# Side-chain substitutions in a nanobody modelled against a Dabb family protein

The target was a Dabb family protein from Alphaproteobacteria, and the sequence used may represent one domain of it. The site was largely helical, comprising two stretches that face the binder and mix small or nonpolar side chains with polar and charged ones. All structures and outcomes described here were computed, and none was checked by experiment.

Target sequence: MSFRHITLVRFKPELTEAERLAYATAVIALHRDKGREVAAAPNVGSGPNHYDFAATVDFPDEAAFRAYIASPEHKAYVENFGKPMVDQLAVIQQII

Starting nanobody, 112 residues: EVQLVESGGGLVQAGGSLRLSCVASGITAANDAYAWYRQPPGNERDWVATIWLENTFYADSVKGRFTVSRDNAKNTLYLQMNSLEPEDTATYYCWDYRHRIWGQGTLVTVSS

Predicted starting complex, target first:
Amino acid sequence: MSFRHITLVRFKPELTEAERLAYATAVIALHRDKGREVAAAPNVGSGPNHYDFAATVDFPDEAAFRAYIASPEHKAYVENFGKPMVDQLAVIQQII
Amino acid sequence: EVQLVESGGGLVQAGGSLRLSCVASGITAANDAYAWYRQPPGNERDWVATIWLENTFYADSVKGRFTVSRDNAKNTLYLQMNSLEPEDTATYYCWDYRHRIWGQGTLVTVSS
Repeated sequence: MSFRHITLVRFKPELTEAERLAYATAVIALHRDKGREVAAAPNVGSGPNHYDFAATVDFPDEAAFRAYIASPEHKAYVENFGKPMVDQLAVIQQII
Repeated sequence: EVQLVESGGGLVQAGGSLRLSCVASGITAANDAYAWYRQPPGNERDWVATIWLENTFYADSVKGRFTVSRDNAKNTLYLQMNSLEPEDTATYYCWDYRHRIWGQGTLVTVSS
């Protein structure tokens, strides 16, 4: 069983493509450094309900997810990438 | 207040090497993320490399030639540039992701 965390991101309108790439790069590195499975990529669809970017991360269990949320790495991610770049965020967690 | 100051630019022959430095002053944290960008004459700023924690990321055009690193004790970011090409001619800027602040830039000119 895995605890799956999915994030949908709408970027602030002033972000350049280089900054969006940096966001994607940081999300992938953050999780792969800890041996987690991560899939993250920009939106390629169109329409008014689309977000700009999605990330899916699998944790071994909910406790591992909560440890990540409380971690200094997560705080650093929020301060350096989340707050400066994200306009809207939607999240869901699943057991799979 | 955070400030970034780049240095180490100059004139170099194609095939040569340079090492750029970016000193961060003010309120910084060891886990802050930084990047190098470059602006070729008459063009927009292009992303070159990012360093965050122990992770480094590079634009395809510089992979294998450039290396980004940091010395947290000195609050300094480095860009080692090897096998330089005339197309690498640009003003190089460091960028602080958290504070969204640029340095003033340092000019690199690669002659053929």

Residues were numbered sequentially along each chain, not by an antibody convention. In the starting model, the binder's CDR1 lay against target A76, N80 and F81, while CDR2 reached from T25 to D33 and across to A76, Y77 and F81. CDR3 met target E19, A22 and the segment from E79 to M85. Each variant was made from, and compared with, the best design so far, termed the current lead.

## 1. N31->S and Y97->F

The N31->S and Y97->F pair was predicted to hurt binding. Binder N31, in CDR1, had rested on target A76, and Y97, in CDR3, on A22, N80, F81 and M85. The substitutions shortened the first side chain and removed the hydroxyl from the second. The variant could not be placed reliably, neither substitution could be singled out, and the starting design was kept.

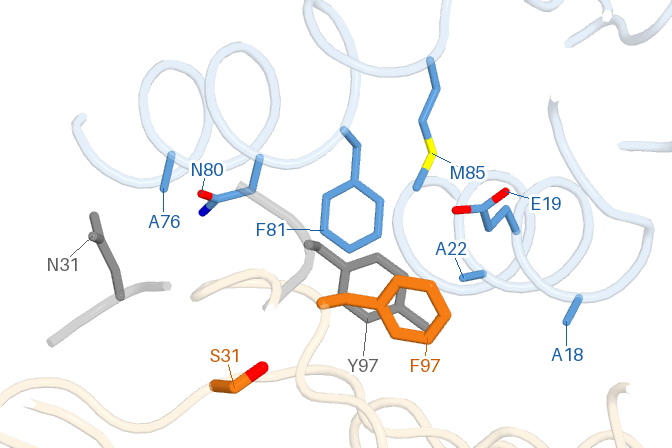
N31->S and Y97->F near target A22, A76, N80, F81 and M85, with old side chains in gray, new ones in orange and target residues in blue. The close-ups each come from a single predicted structure, whose polar contacts are dashed; the text follows the consensus of the predictions, so the two can differ.

## 2. N31->T

For N31->T, the predicted call was better. Threonine kept the contact with target A76, and the position gained a backbone hydrogen bond to N80. Its branched side chain may have steadied CDR1 in a conformation suited to that bond. This variant became the current lead.

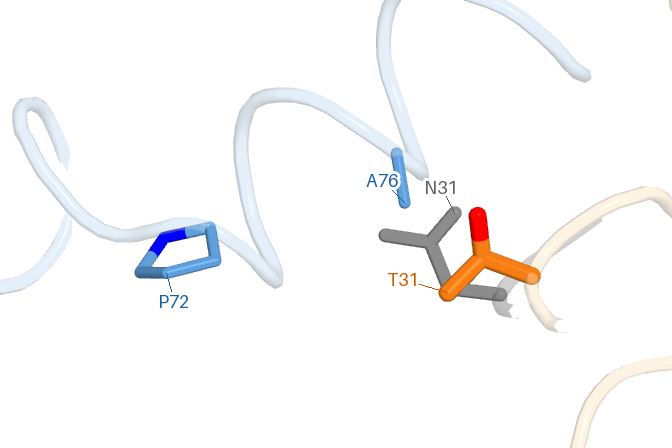
N31->T beside target P72 and A76.

## 3. Y97->F

Examined alone, Y97->F was predicted to reduce binding and was not retained. In the current lead, the tyrosine lay against target A22 and M85, whereas phenylalanine gave no dependable model of the complex. Those nonpolar contacts did not explain why losing a hydroxyl should matter.

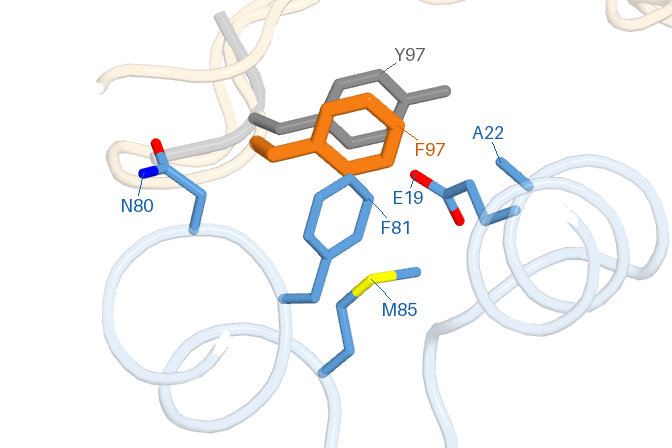
Y97->F among target A22, N80, F81 and M85.

## 4. T31->I, T50->N and R98->P

Versus the current lead, the variant with T31->I, T50->N and R98->P was probably the weaker binder in the model, and it was set aside. Binder T31 had engaged target A76 and N80, T50 in CDR2 had only grazed A22, and R98 in CDR3 had lain along E79 and N80. No clear binding arrangement emerged. Proline could have both removed contacts and constrained the loop, but its effect was not isolated.

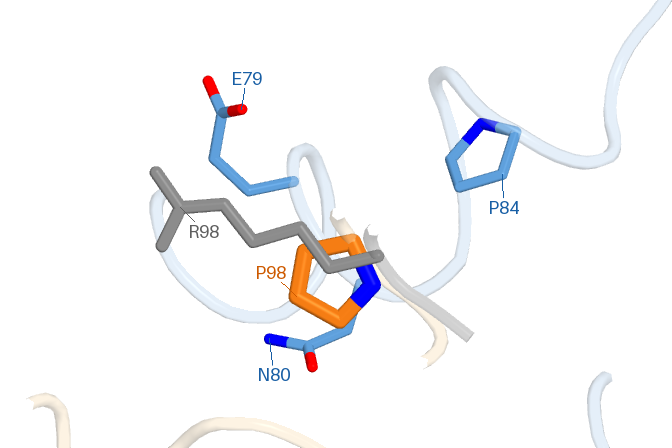
R98->P near target E79, N80 and P84.

## 5. R98->S

The R98->S substitution was predicted to hurt binding severely and was discarded. Arginine had offered a long, positively charged side chain to target E79 and N80, and with serine the binder's position became uncertain. Serine probably lacked the reach and charge suited to this acidic, polar patch.

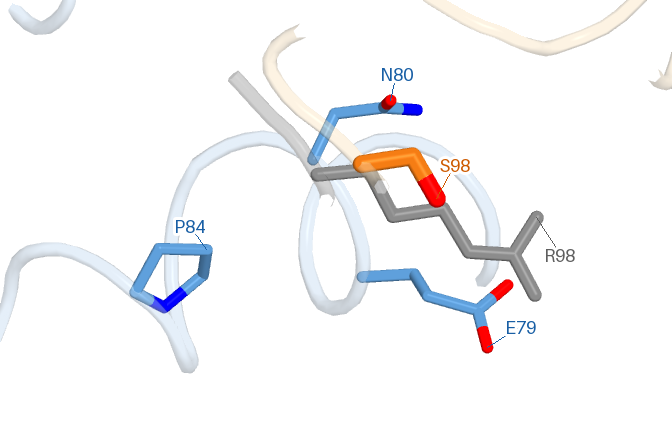
R98->S near target E79, N80 and P84.

## 6. Y97->M

The predicted call on Y97->M was far worse, leaving the current lead unchanged. A flexible chain replaced the ring that had met target A22 and M85, and the complex was no longer modelled convincingly. Nonpolar character alone thus appeared insufficient here.

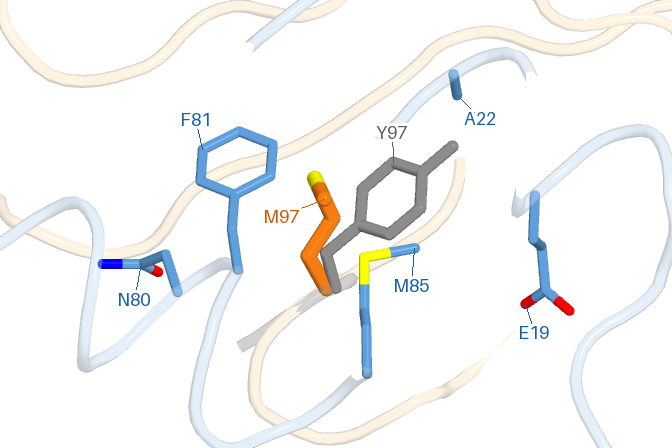
Y97->M among target A22, N80, F81 and M85.

## 7. A33->G

The binder substitution A33->G was expected to reduce binding sharply and was not carried forward. This CDR1 alanine had nestled against target N80 and F81, with a backbone hydrogen bond to N80. The glycine variant found no well-defined placement. Removing the methyl group plausibly cost close packing and loosened the backbone that made the bond.

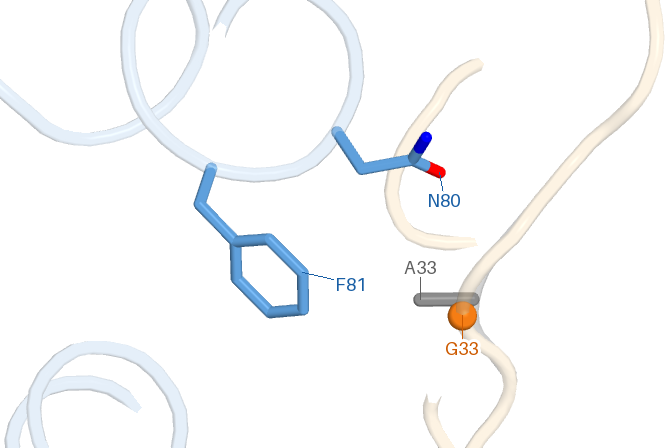
A33->G near target N80 and F81, with the variant laid onto the earlier design's pose.

## 8. Y97->R

Against the current lead, the Y97->R variant was predicted to be much the weaker binder and was dropped. Tyrosine's contacts with target A22 and M85 gave way to an unresolved interface. A flexible, charged side chain was probably a poor match for these nonpolar neighbours, even with target E19 nearby.

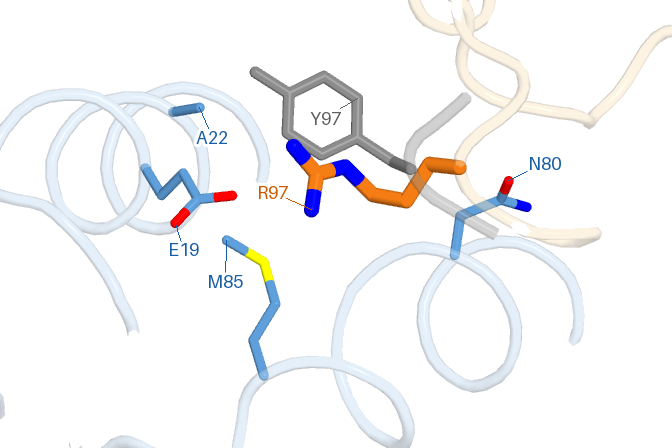
Y97->R among target E19, A22, N80 and M85.

## 9. T31->S and F57->L

Together, T31->S and F57->L were predicted to hurt binding badly, and neither was kept. Binder T31 had contacted target A76 and N80, and F57 in CDR2 had rested on T25. Both replacements were smaller, and the resulting model was unreliable. Lost packing at either position could have been responsible.

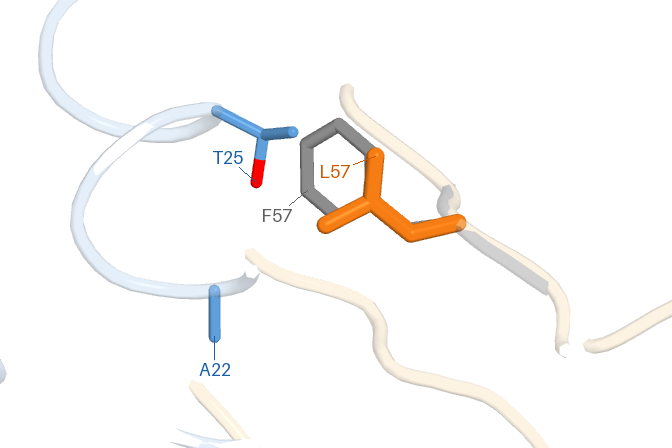
F57->L near target A22 and T25, with the variant laid onto the earlier design's pose.

## 10. W52->F and Y97->F

For W52->F with Y97->F, the predicted call was no appreciable difference, so the current lead stood. In CDR2, binder F52 kept tryptophan's contacts with target A76, Y77 and F81 but lost A26, while its neighbour L53 gained E73. Binder F97 retained A22 and M85 and added N80 and F81. Since Y97->F had fared worse alone, its effect appeared to depend on the ring at position 52, perhaps because both residues bordered target F81.

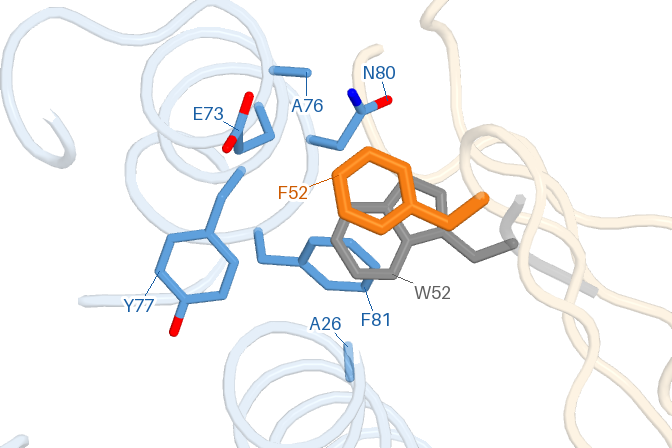
W52->F among target A26, E73, A76, Y77 and F81.

## 11. N55->Q and Y97->H

The combination of N55->Q and Y97->H was computed to leave binding about the same and was not adopted. In CDR2, the longer glutamine exchanged target A29 for D33. Histidine lost A22 but met N80, F81 and M85. In the binder framework, Y37 gained target E19 and W47 gained A22 and T25. However, binder T31 lost A76 and R100 lost its salt bridge to E19, so gains and losses may have cancelled.

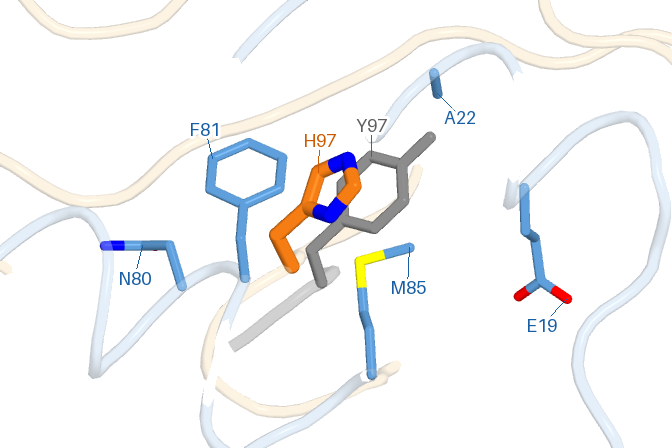
Y97->H among target A22, N80, F81 and M85.

## 12. D32->Y

Relative to the current lead, the D32->Y variant was expected to bind far more weakly and was rejected. This CDR1 aspartate had made only marginal contact with target N80, yet tyrosine left the complex poorly defined. So slight a contact did not account for the result, although a bulky ring might have disturbed the adjacent binder residues T31 and A33.

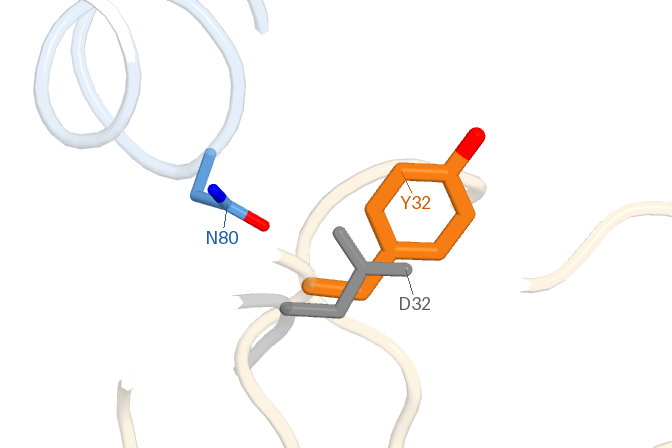
D32->Y beside target N80.

## 13. N55->T and R98->K

The N55->T and R98->K pair was predicted to help binding greatly, and the variant became the current lead. Threonine preserved asparagine's contact with target A29. Lysine kept arginine's contacts with E79 and N80 and added a salt bridge to E79, while binder F57 gained target L21 and A22. The new charge pairing offered a plausible explanation, although neither substitution was tested alone.

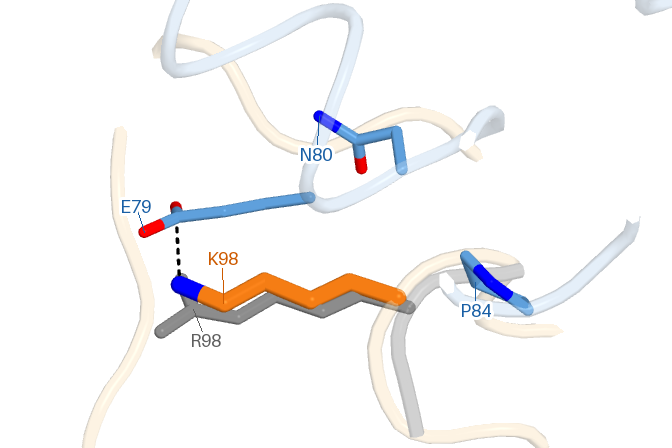
R98->K near target E79, N80 and P84.

## 14. Y97->W

For Y97->W, the predicted call was far worse, and tyrosine was retained. It had fitted against target A22, F81 and M85, whereas tryptophan yielded no trustworthy complex. The fused ring was probably too large for a space that had, in some backgrounds, accepted single rings.

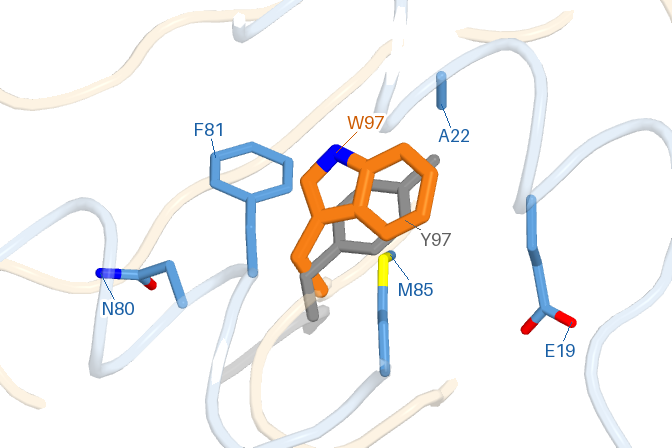
Y97->W among target A22, N80, F81 and M85.

## 15. A29->S, W52->F and T55->H

The binder substitutions A29->S, W52->F and T55->H were jointly predicted to enhance binding, and all three entered the current lead. Binder position 29, in CDR1, had no persistent target contact before or after. F52 gave up target L30 but kept A26, A76, Y77 and F81, and H55 added D33 to the existing contact with target A29.

Nearby, binder L53 gained target E73, F57 moved from L21 and A22 to target A29, and W47 lost L21. Binder E54 also approached D33, a potentially unfavorable meeting of like charges. The smaller ring and the polar histidine may have let CDR2 settle better overall, but their contributions could not be separated.

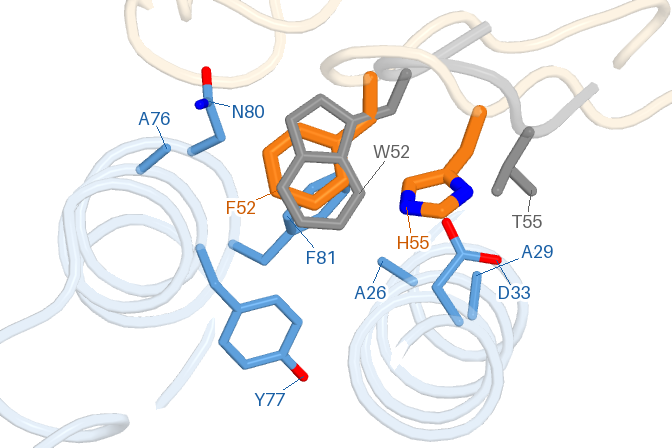
W52->F and T55->H among target A26, A29, D33, A76, Y77 and F81.

## 16. F57->N

Versus the current lead, the F57->N variant was predicted to be about as good a binder, and it was not taken forward. Phenylalanine had covered target T25, A26 and A29, while asparagine touched only T25. The additional ring contacts therefore seemed dispensable in this background.

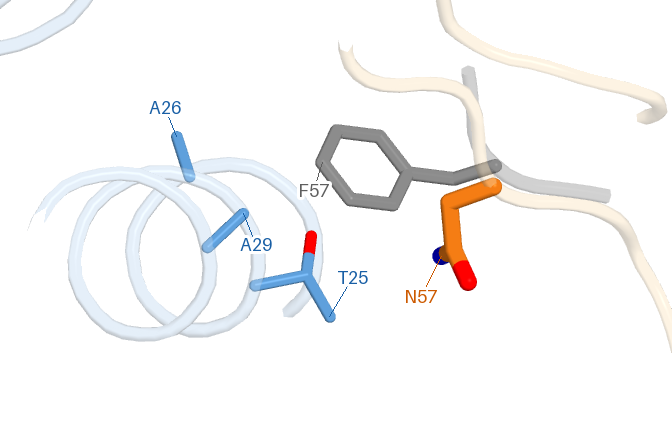
F57->N near target T25, A26 and A29.

## 17. F52->L, L53->Q and K98->Y

The combination of F52->L, L53->Q and K98->Y was predicted to hurt binding severely and was discarded. Binder F52 had lain against target A26, A76, Y77 and F81, L53 against E73, and K98 against N80 and its salt-bridge partner E79. The variant could not be positioned with any certainty. Loss of the ring or of the positive charge was a plausible cause, but no substitution was isolated.

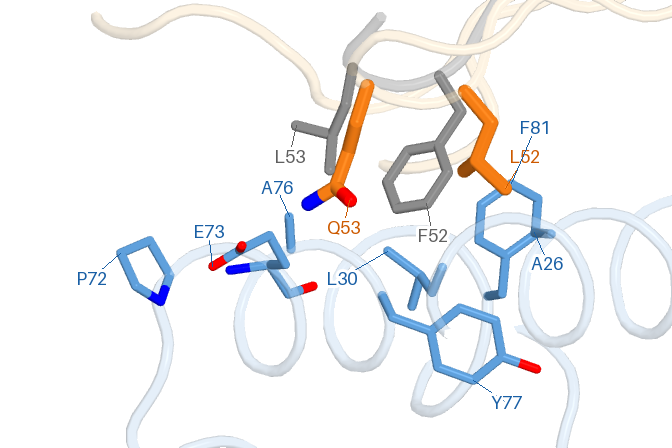
F52->L and L53->Q near target A26, E73, A76, Y77 and F81, with the variant laid onto the earlier design's pose.

## The final design and the preferences of the site

The best design overall was variant 15, which differed from the start by A29->S, N31->T, W52->F, N55->H and R98->K. Its interface was modelled with confidence, and it was predicted to bind far better than the starting nanobody.

Final sequence: EVQLVESGGGLVQAGGSLRLSCVASGITSATDAYAWYRQPPGNERDWVATIFLEHTFYADSVKGRFTVSRDNAKNTLYLQMNSLEPEDTATYYCWDYKHRIWGQGTLVTVSS

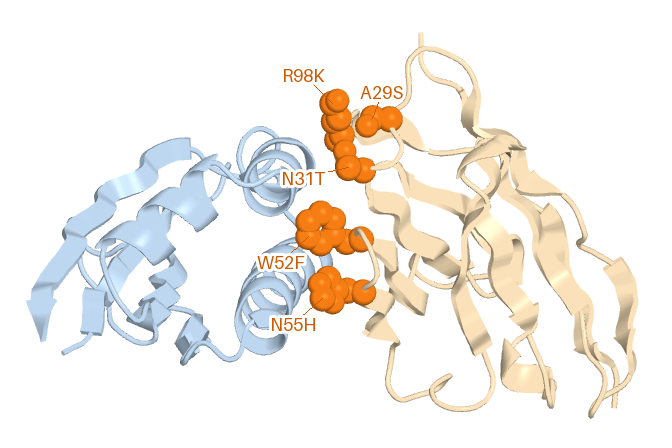
The whole final complex, with the target in pale blue, the binder in pale orange and side chains that differ from the start as orange spheres.

The predictions favored an interface centred on target N80 and F81. In the binder's CDR1, threonine at 31 and alanine at 33 supplied close packing and backbone hydrogen bonds to N80. In CDR2, they favored an aromatic ring at 52 against target A26, A76, Y77 and F81. Position 55 accepted several polar side chains near target A29 and D33, and position 57 tolerated asparagine in place of phenylalanine.

In CDR3, the predictions favored a single aromatic ring at 97 against target A22, F81 and M85. Tyrosine was the most dependable, as phenylalanine and histidine held level only alongside another substitution. A long, positive side chain suited position 98, where lysine paired with target E79. Binder R100 paired with target E19 but was never varied.

The single substitutions that the predictions most strongly disfavored were tyrosine at binder position 32, glycine at 33, methionine, arginine or tryptophan at 97, and serine at 98.